# Side-chain swaps in a minibinder against an archaeal EF1B protein

The target was an archaeal protein containing the guanine nucleotide exchange domain of the translation elongation factor EF1B beta/delta subunit.

Target sequence: MGKMLVIFKLYAEENGQLEGILEEAKALKSAEFKDAKREPIAFGLECLKVGFVLPDKIEGVLEKLEADLKAIPNVTEAEQAGMTLL

Starting binder sequence: SRRRLRRLTLRGPRRVRTAETEQVDDPIQAAVDIMLNGGYDAMLNEFTATAEDEDGNEVEVAPRAYNGEHIVVDDEEDDELYAMRIIDEDN

Modelled complex:
Amino acid sequence: MGKMLVIFKLYAEENGQLEGILEEAKALKSAEFKDAKREPIAFGLECLKVGFVLPDKIEGVLEKLEADLKAIPNVTEAEQAGMTLL
Amino acid sequence: SRRRLRRLTLRGPRRVRTAETEQVDDPIQAAVDIMLNGGYDAMLNEFTATAEDEDGNEVEVAPRAYNGEHIVVDDEEDDELYAMRIIDEDN
Repeated sequence: MGKMLVIFKLYAEENGQLEGILEEAKALKSAEFKDAKREPIAFGLECLKVGFVLPDKIEGVLEKLEADLKAIPNVTEAEQAGMTLL
Repeated sequence: SRRRLRRLTLRGPRRVRTAETEQVDDPIQAAVDIMLNGGYDAMLNEFTATAEDEDGNEVEVAPRAYNGEHIVVDDEEDDELYAMRIIDEDN
């Protein structure tokens, strides 16, 4: 029943760190990983956009995901970039 | 999906737009693809929409993701998502 799709942008200091960040994001138990893409920022640096499916009526689930993403090694910033109901 | 939907009409605050559509597979993946490629539109939540089923009946749907080429809608009565490619719309 009620689910939501949430997109996060994950930042790192250098592109070489993004593969490890993606593997950690895929391994999280707090949400269902769906897909990811790299997105150019500037000067050849990229960020990682990641899509997750979450239940939409469970209190605190989105906050937990955000905290788990921010805790991934080498993530310098994580920001919610979009959300829709499924 | 349980239905075959086509011909989407979006009713926004200022205008009504109708487009011919073609239903495509895997609406969750379609929504993911739209949203990963900058397709989320905050104004989408202020629109209402209808689609036409295969018998010509009007079905009320809720837009969930849109990028100008694809749209994902939710038929809240049957709790099913439908992904559609926009074929031809008013220019």

All structures and binding effects described here were predicted by computation, and none was measured.

## Met35→Phe and Asp79→Lys

Met35, in the binder's helix, lay against target Leu5, Ile7, Gly82, Met83 and Thr84, while binder strand residue Asp79 grazed target Met1. The variant was predicted to bind far worse than the starting design, which remained the current lead. No reliable complex emerged, possibly because a rigid ring fitted poorly where a flexible chain had been.

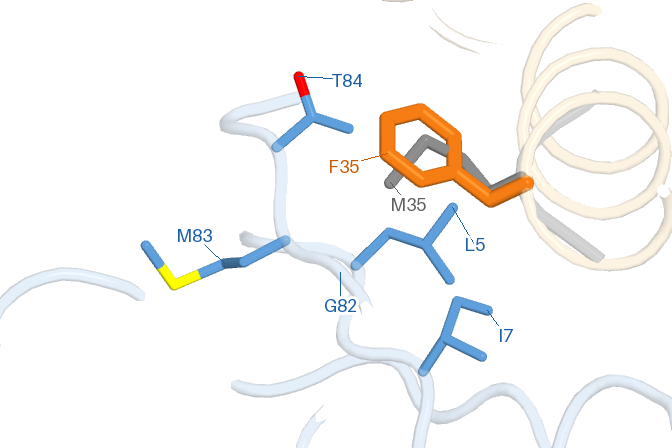
Met35→Phe beside target Leu5, Ile7 and Gly82 to Thr84, with the old side chain gray, the new one orange and target residues blue. The close-ups each come from a single predicted structure, whose polar contacts are dashed; the description keeps to bonds found in a majority of the models.

## Arg64→His and Asp74→Gln

On the binder's strands, Arg64 made a backbone hydrogen bond to target Thr84 and rested on Leu85, and Asp74 brushed target Leu86. This pair came out far behind in the prediction. Its binding position was uncertain, though histidine may have lacked the reach to cover Leu85.

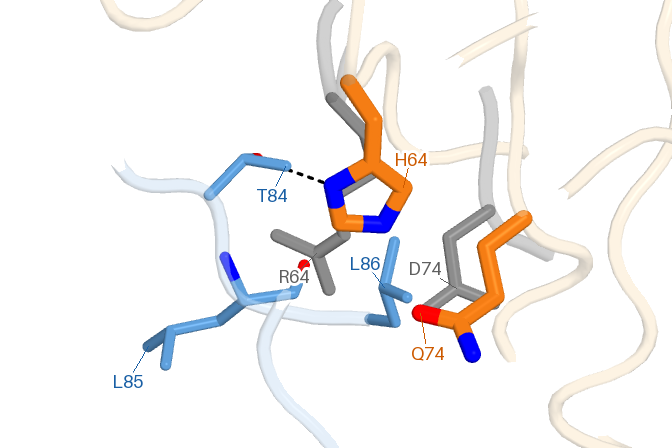
Arg64→His and Asp74→Gln near target Thr84, Leu85 and Leu86.

## Ile28→Glu and Asp88→Glu

Binder helix residue Ile28 only just reached target Lys34, and strand residue Asp88 had no lasting contact. The swaps were predicted to be neutral and were not kept. Glu28 formed salt bridges with target Lys3 and Lys34 and leaned on Lys34 and Leu86, but repulsion from nearby target Glu32 may have offset the gain.

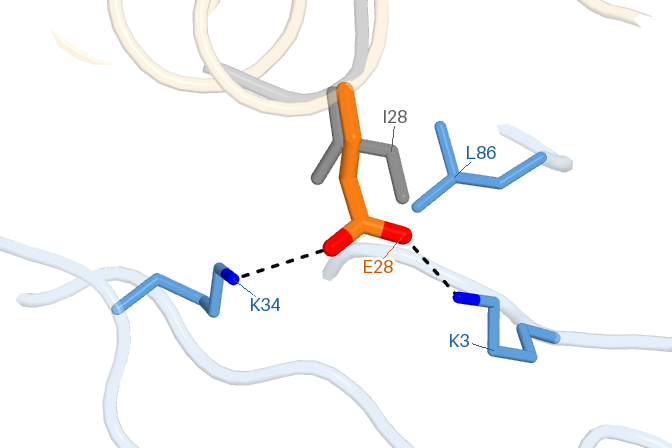
Ile28→Glu with target Lys3, Lys34 and Leu86.

## Met35→Asn and Tyr40→Met

Binder Met35 covered the patch around target Leu5 and Ile7, while loop residue Tyr40 lay on target Met83 and hydrogen-bonded to its backbone. Replacing both was expected to reduce affinity sharply. The binder could not be placed reliably; lost nonpolar cover, the missing tyrosine hydroxyl or both could be responsible.

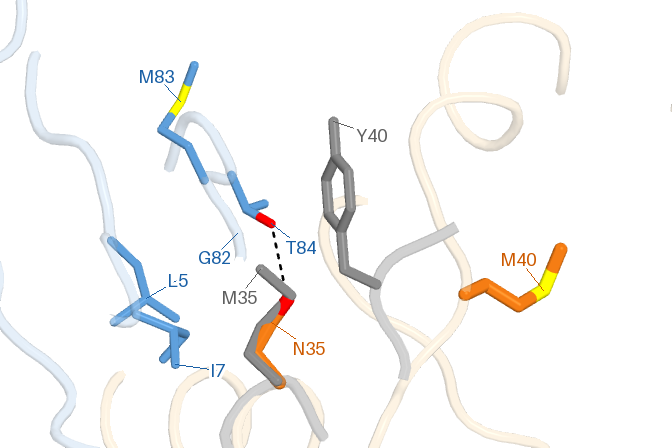
Met35→Asn and Tyr40→Met beside target Leu5, Ile7 and Gly82 to Thr84.

## Asp74→Ser and Met84→Leu

Of these binder strand residues, Asp74 skimmed target Leu86 and Met84 had no persistent partner. The variant came out level in the prediction, leaving the current lead unchanged. Neither new residue engaged the target, which probably explains the small effect.

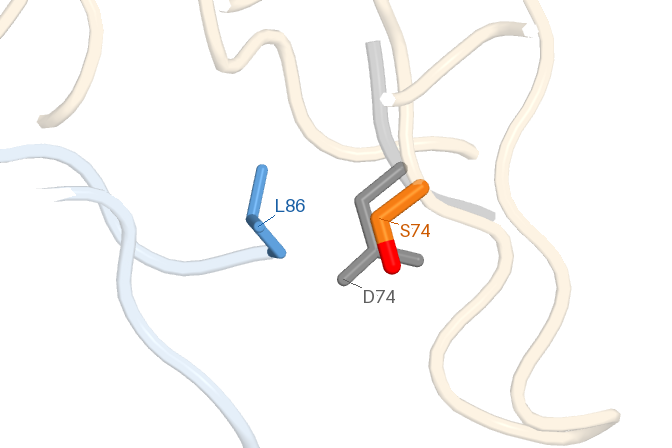
Asp74→Ser near target Leu86.

## Leu36→Tyr and Ala65→Asn

Binder helix residue Leu36 nestled among target Ile7, Asp35, Ala36, Lys37, Lys49 and Val50, with a backbone hydrogen bond to Lys49. Ala65, on a binder strand, made no regular contact. The pair was predicted to be strongly deleterious. No dependable complex was found, and tyrosine may have been too large for the site.

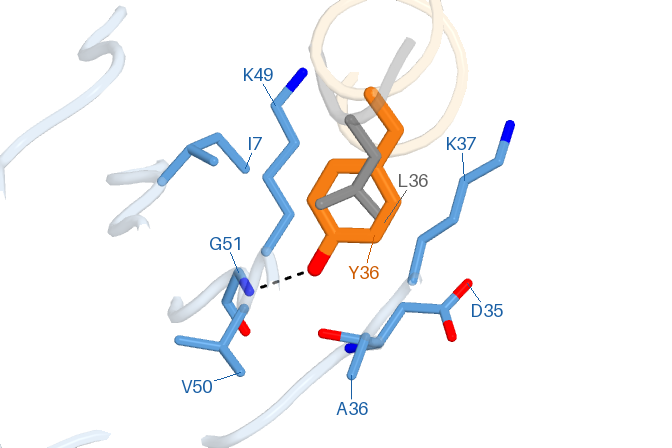
Leu36→Tyr among target Ile7, Asp35 to Lys37 and Lys49 to Gly51.

## Met35→Ser and Tyr40→Arg

Binder Met35 and Tyr40 both touched target Met83, with Met35 extending over Leu5 and Ile7. This variant was predicted to bind much worse. Its placement was unresolved, but serine would plausibly leave the nonpolar patch exposed, and arginine might not reproduce the ring's packing.

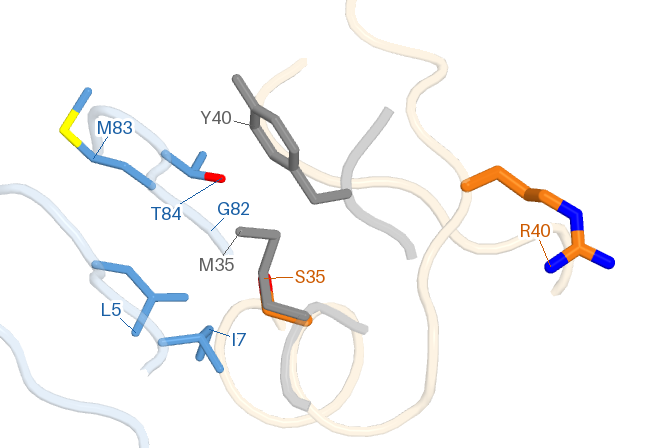
Met35→Ser and Tyr40→Arg with target Leu5, Ile7 and Gly82 to Thr84.

## Val32→Ala and Arg64→Met

Val32, in the binder's helix, sat against target Leu5 and Lys34, and binder Arg64 engaged target Thr84 and Leu85. The swaps were predicted to be very harmful. Ala32 retained only Leu5, while Met64 lost the backbone bond and shifted to target Leu86, which binder Leu81 no longer touched. New contacts elsewhere, including a salt bridge from binder Asp26 to target Lys34, apparently did not compensate.

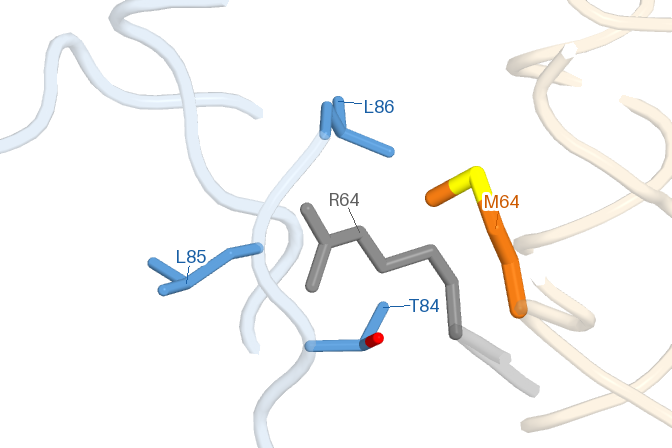
Arg64→Met beside target Thr84, Leu85 and Leu86.

## Gln29→Leu and Met35→Arg

In the binder's helix, Gln29 hydrogen-bonded to target Asp35, and Met35 spanned target Leu5, Ile7 and Gly82 to Thr84. The combination was predicted to be neutral and was set aside. Leu29 rested on target Lys34, and Arg35 still covered Leu5, Ile7 and Thr84, suggesting that its long, flexible chain could partly mimic methionine. Binder Asp26 gained a salt bridge to Lys34, while binder Arg64 lost its backbone bond and Leu81 its packing.

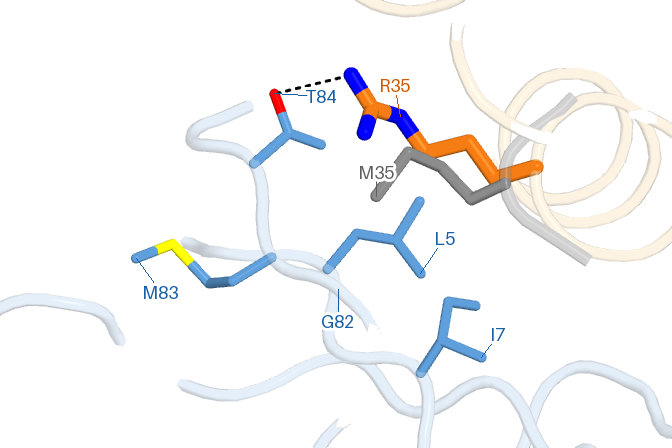
Met35→Arg with target Leu5, Ile7 and Gly82 to Thr84.

## Ile28→Glu and Asp74→Ser

Binder Ile28 and Asp74 made glancing contacts with target Lys34 and Leu86, respectively. The swaps were predicted to be harmless but brought no clear gain, so the starting design stayed the current lead. Glu28 again paired with target Lys3 and Lys34, perhaps at the cost of approaching target Glu32.

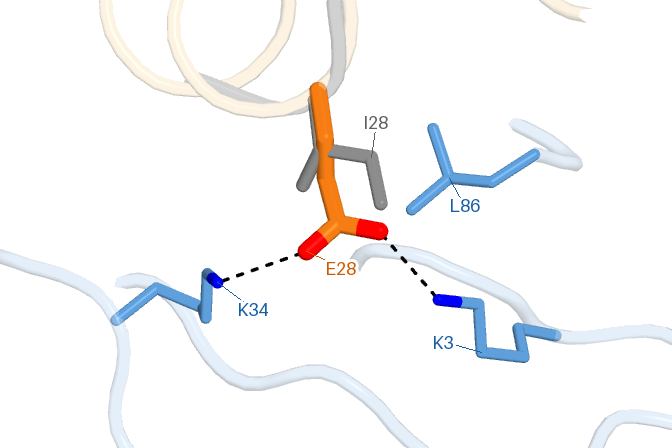
Ile28→Glu near target Lys3, Lys34 and Leu86.

## Asp41→Asn and Leu44→Glu

Neither of these binder loop residues had a stable contact with the target. The variant came out ahead in the prediction and became the current lead. Asn41 hydrogen-bonded to the target's Met83 backbone and to Thr84, against which it also packed. Glu44 brushed Met83, and binder Met43 settled on target Leu85. An amide can donate hydrogen bonds that a carboxylate cannot, a plausible explanation, although the swaps were not tested separately.

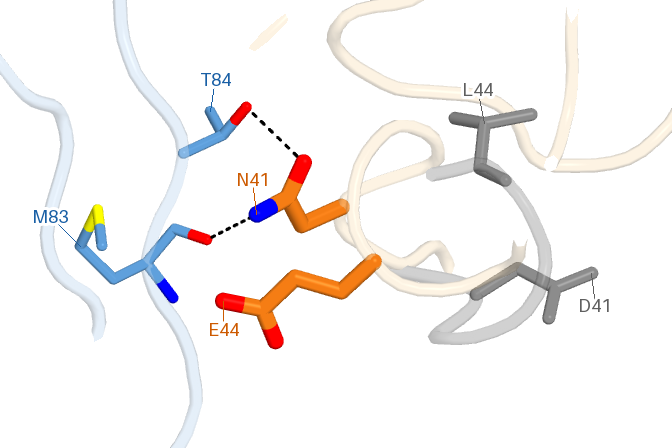
Asp41→Asn and Leu44→Glu near target Met83 and Thr84, with the old binder overlaid on the new pose.

## Asn37→Phe and Arg64→Tyr

Binder loop residue Asn37 hydrogen-bonded to target Lys37, and binder Arg64 held target Thr84 and Leu85. The aromatic pair was expected to reduce affinity greatly relative to the current lead. No trustworthy arrangement resulted; phenylalanine cannot make the amide's hydrogen bond, and either ring might have crowded the interface.

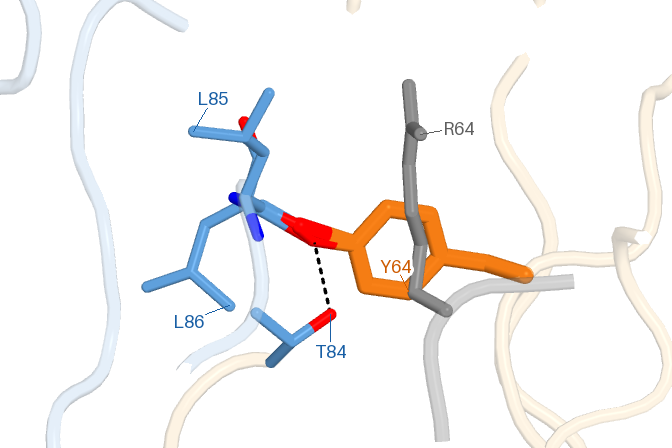
Arg64→Tyr with target Thr84, Leu85 and Leu86.

## Gln29→Leu and Leu81→Gln

Binder Gln29 bonded to target Asp35, and Leu81, on a binder strand, lay against target Leu86. The variant fell far behind in the prediction and had no well-defined binding position. Since Gln29→Leu had been tolerated alongside Met35→Arg, losing the nonpolar Leu81 is a plausible cause, but the backgrounds differed.

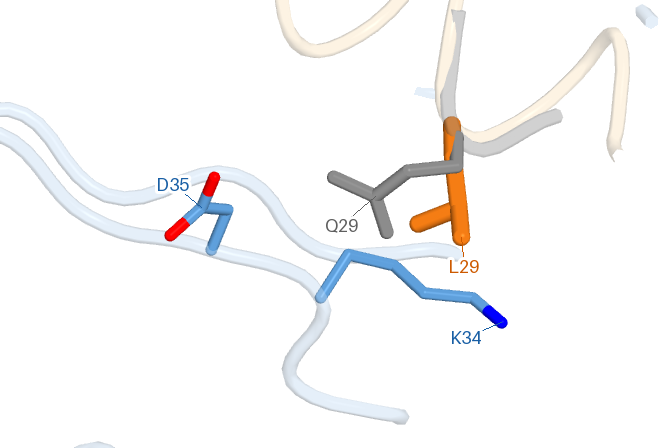
Gln29→Leu beside target Lys34 and Asp35.

## Thr21→Val and Ile28→Glu

Binder strand residue Thr21 had no sustained contact, and Ile28 lightly touched target Lys34, Val53 and Leu86. The pair was predicted to be beneficial and joined the current lead. Glu28 formed salt bridges to target Lys3 and Lys34 and lay against Lys34 and Leu86, still near Glu32, while Val21 stayed off the target. Ile28→Glu had appeared in two neutral variants, so the gain may have depended on Val21 or on the altered loop.

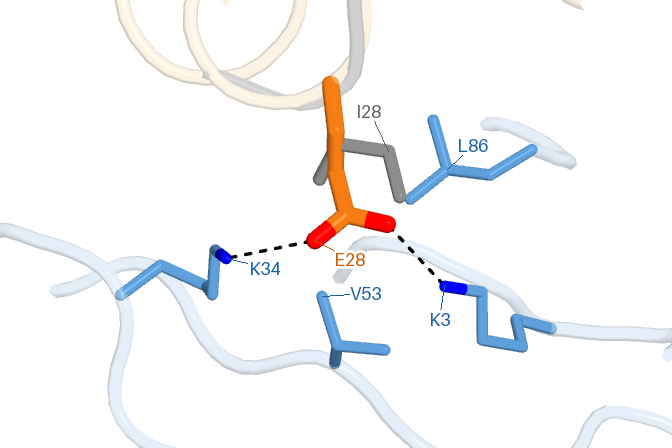
Ile28→Glu with target Lys3, Lys34, Val53 and Leu86.

## Asn37→Leu and Leu81→Tyr

Binder Asn37 hydrogen-bonded to target Lys37, and binder Leu81 met target Leu86. This variant was predicted to bind far worse. Leu37 merely rested on Lys37, while Tyr81 kept the Leu86 contact and bonded to its backbone. Binder Glu28 lost its packing against Leu86, as did binder Leu36 against Lys37. These losses and the missing Asn37 bond probably outweighed the new one.

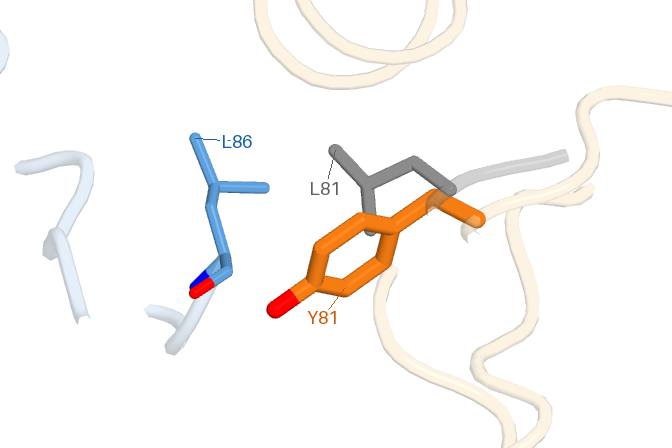
Leu81→Tyr beside target Leu86.

## Glu46→Asn and Asp74→Glu

In the current lead, neither loop residue Glu46 nor strand residue Asp74 touched the target consistently. The swaps were expected to enhance affinity, and both were carried forward. Neither new residue gained a lasting contact, while binder Asn41 lost its bond to the target's Met83 backbone and binder Met43 left target Leu85. The contacts do not explain this result.

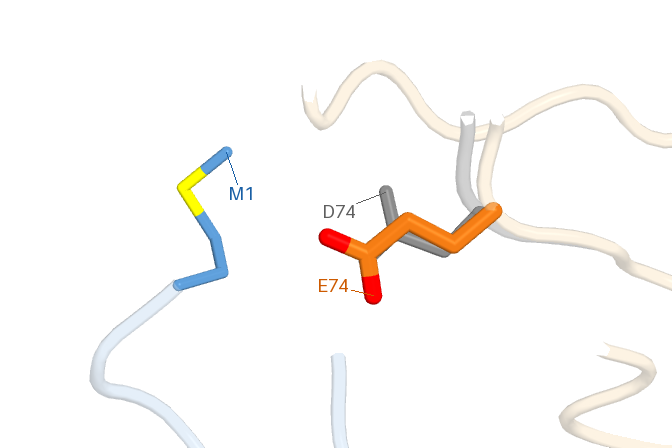
Asp74→Glu shown with target Met1.

## Met35→Val and Leu36→His

Binder Met35 covered target Leu5, Ile7 and Gly82 to Thr84, and its neighbour Leu36 filled the site around target Ile7, Ala36 and Val50. Changing both was predicted to be highly deleterious. Val35 reached only Leu5 and Thr84, whereas His36 retained leucine's contacts. Reduced cover or a polar ring in leucine's place may have cost more than binder residues 41 to 43 gained at target Met83 and Thr84.

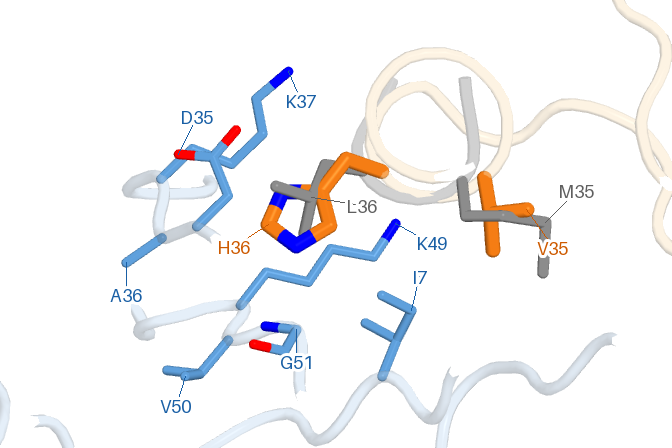
Leu36→His and Met35→Val with target Ile7, Asp35 to Lys37 and Lys49 to Gly51.

## Val32→Phe and Glu44→Ala

Binder Val32 contacted target Leu5 and Lys34, and binder Glu44 grazed target Met83. The variant came out far behind in the prediction. Phe32 additionally reached target Ile7, Asp35 and Gly51, while Ala44 had no steady partner. Binder Glu28 and Leu36 lost packing against target Lys34 and Ala36, respectively, suggesting that the ring displaced its neighbours.

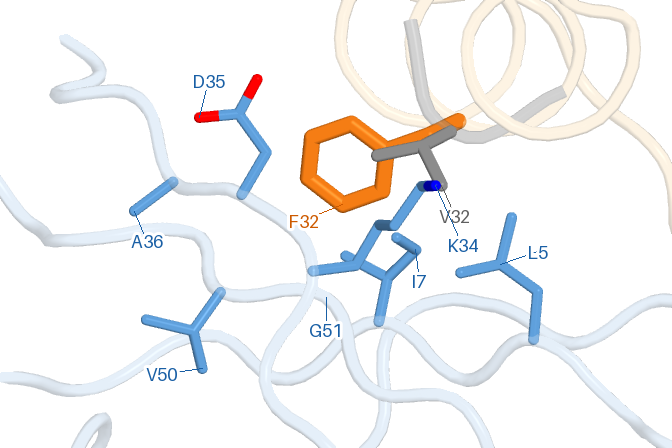
Val32→Phe among target Leu5, Ile7, Lys34 to Ala36, Val50 and Gly51.

## The combined swaps

The best design carried Thr21→Val, Ile28→Glu, Asp41→Asn, Leu44→Glu, Glu46→Asn and Asp74→Glu. It was predicted to bind far better than the starting design, with a confidently modelled interface.

Final binder sequence: SRRRLRRLTLRGPRRVRTAEVEQVDDPEQAAVDIMLNGGYNAMENNFTATAEDEDGNEVEVAPRAYNGEHIVVEDEEDDELYAMRIIDEDN

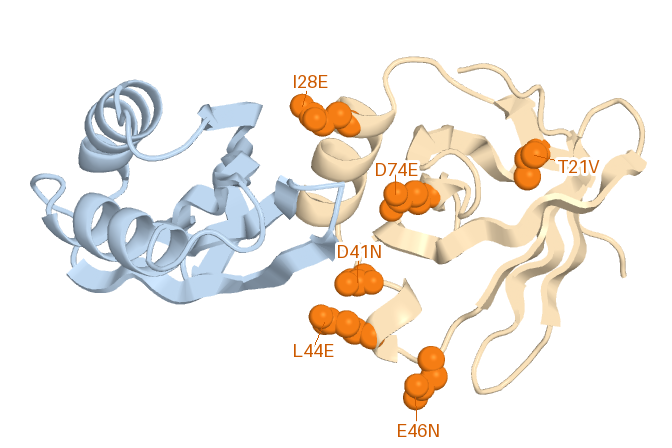
The final complex, with the target pale blue, the binder pale orange and side chains that differ from the start as orange spheres.

## What the predictions favored

The predictions favored keeping binder Val32, Met35 and Leu36 against the target's strands around Leu5, Ile7 and Val50. Position 35 appeared to need a long, flexible chain: a variant with arginine was tolerated, whereas those with phenylalanine, asparagine, serine or valine were not. Positions 32 and 36 seemed suited to medium-sized aliphatic residues.

Around this core, the best design kept Gln29 and Asn37 for hydrogen bonds to target Asp35 and Lys37, and Arg64 and Leu81 against the target's Thr84 to Leu86 end. It added an amide at binder position 41 facing target Thr84, and an acid at position 28 facing target Lys3 and Lys34, although those salt bridges did not always bring a predicted gain.

The predictions argued against rings at binder positions 32, 35 and 36, shorter side chains at 32 and 35, nonpolar residues at 37, and the replacements tried for Tyr40, Arg64 and Leu81. Because all swaps came in pairs, these preferences remain inferences. Every predicted improvement left the helix's nonpolar core intact and changed residues at or beyond the edge of the interface.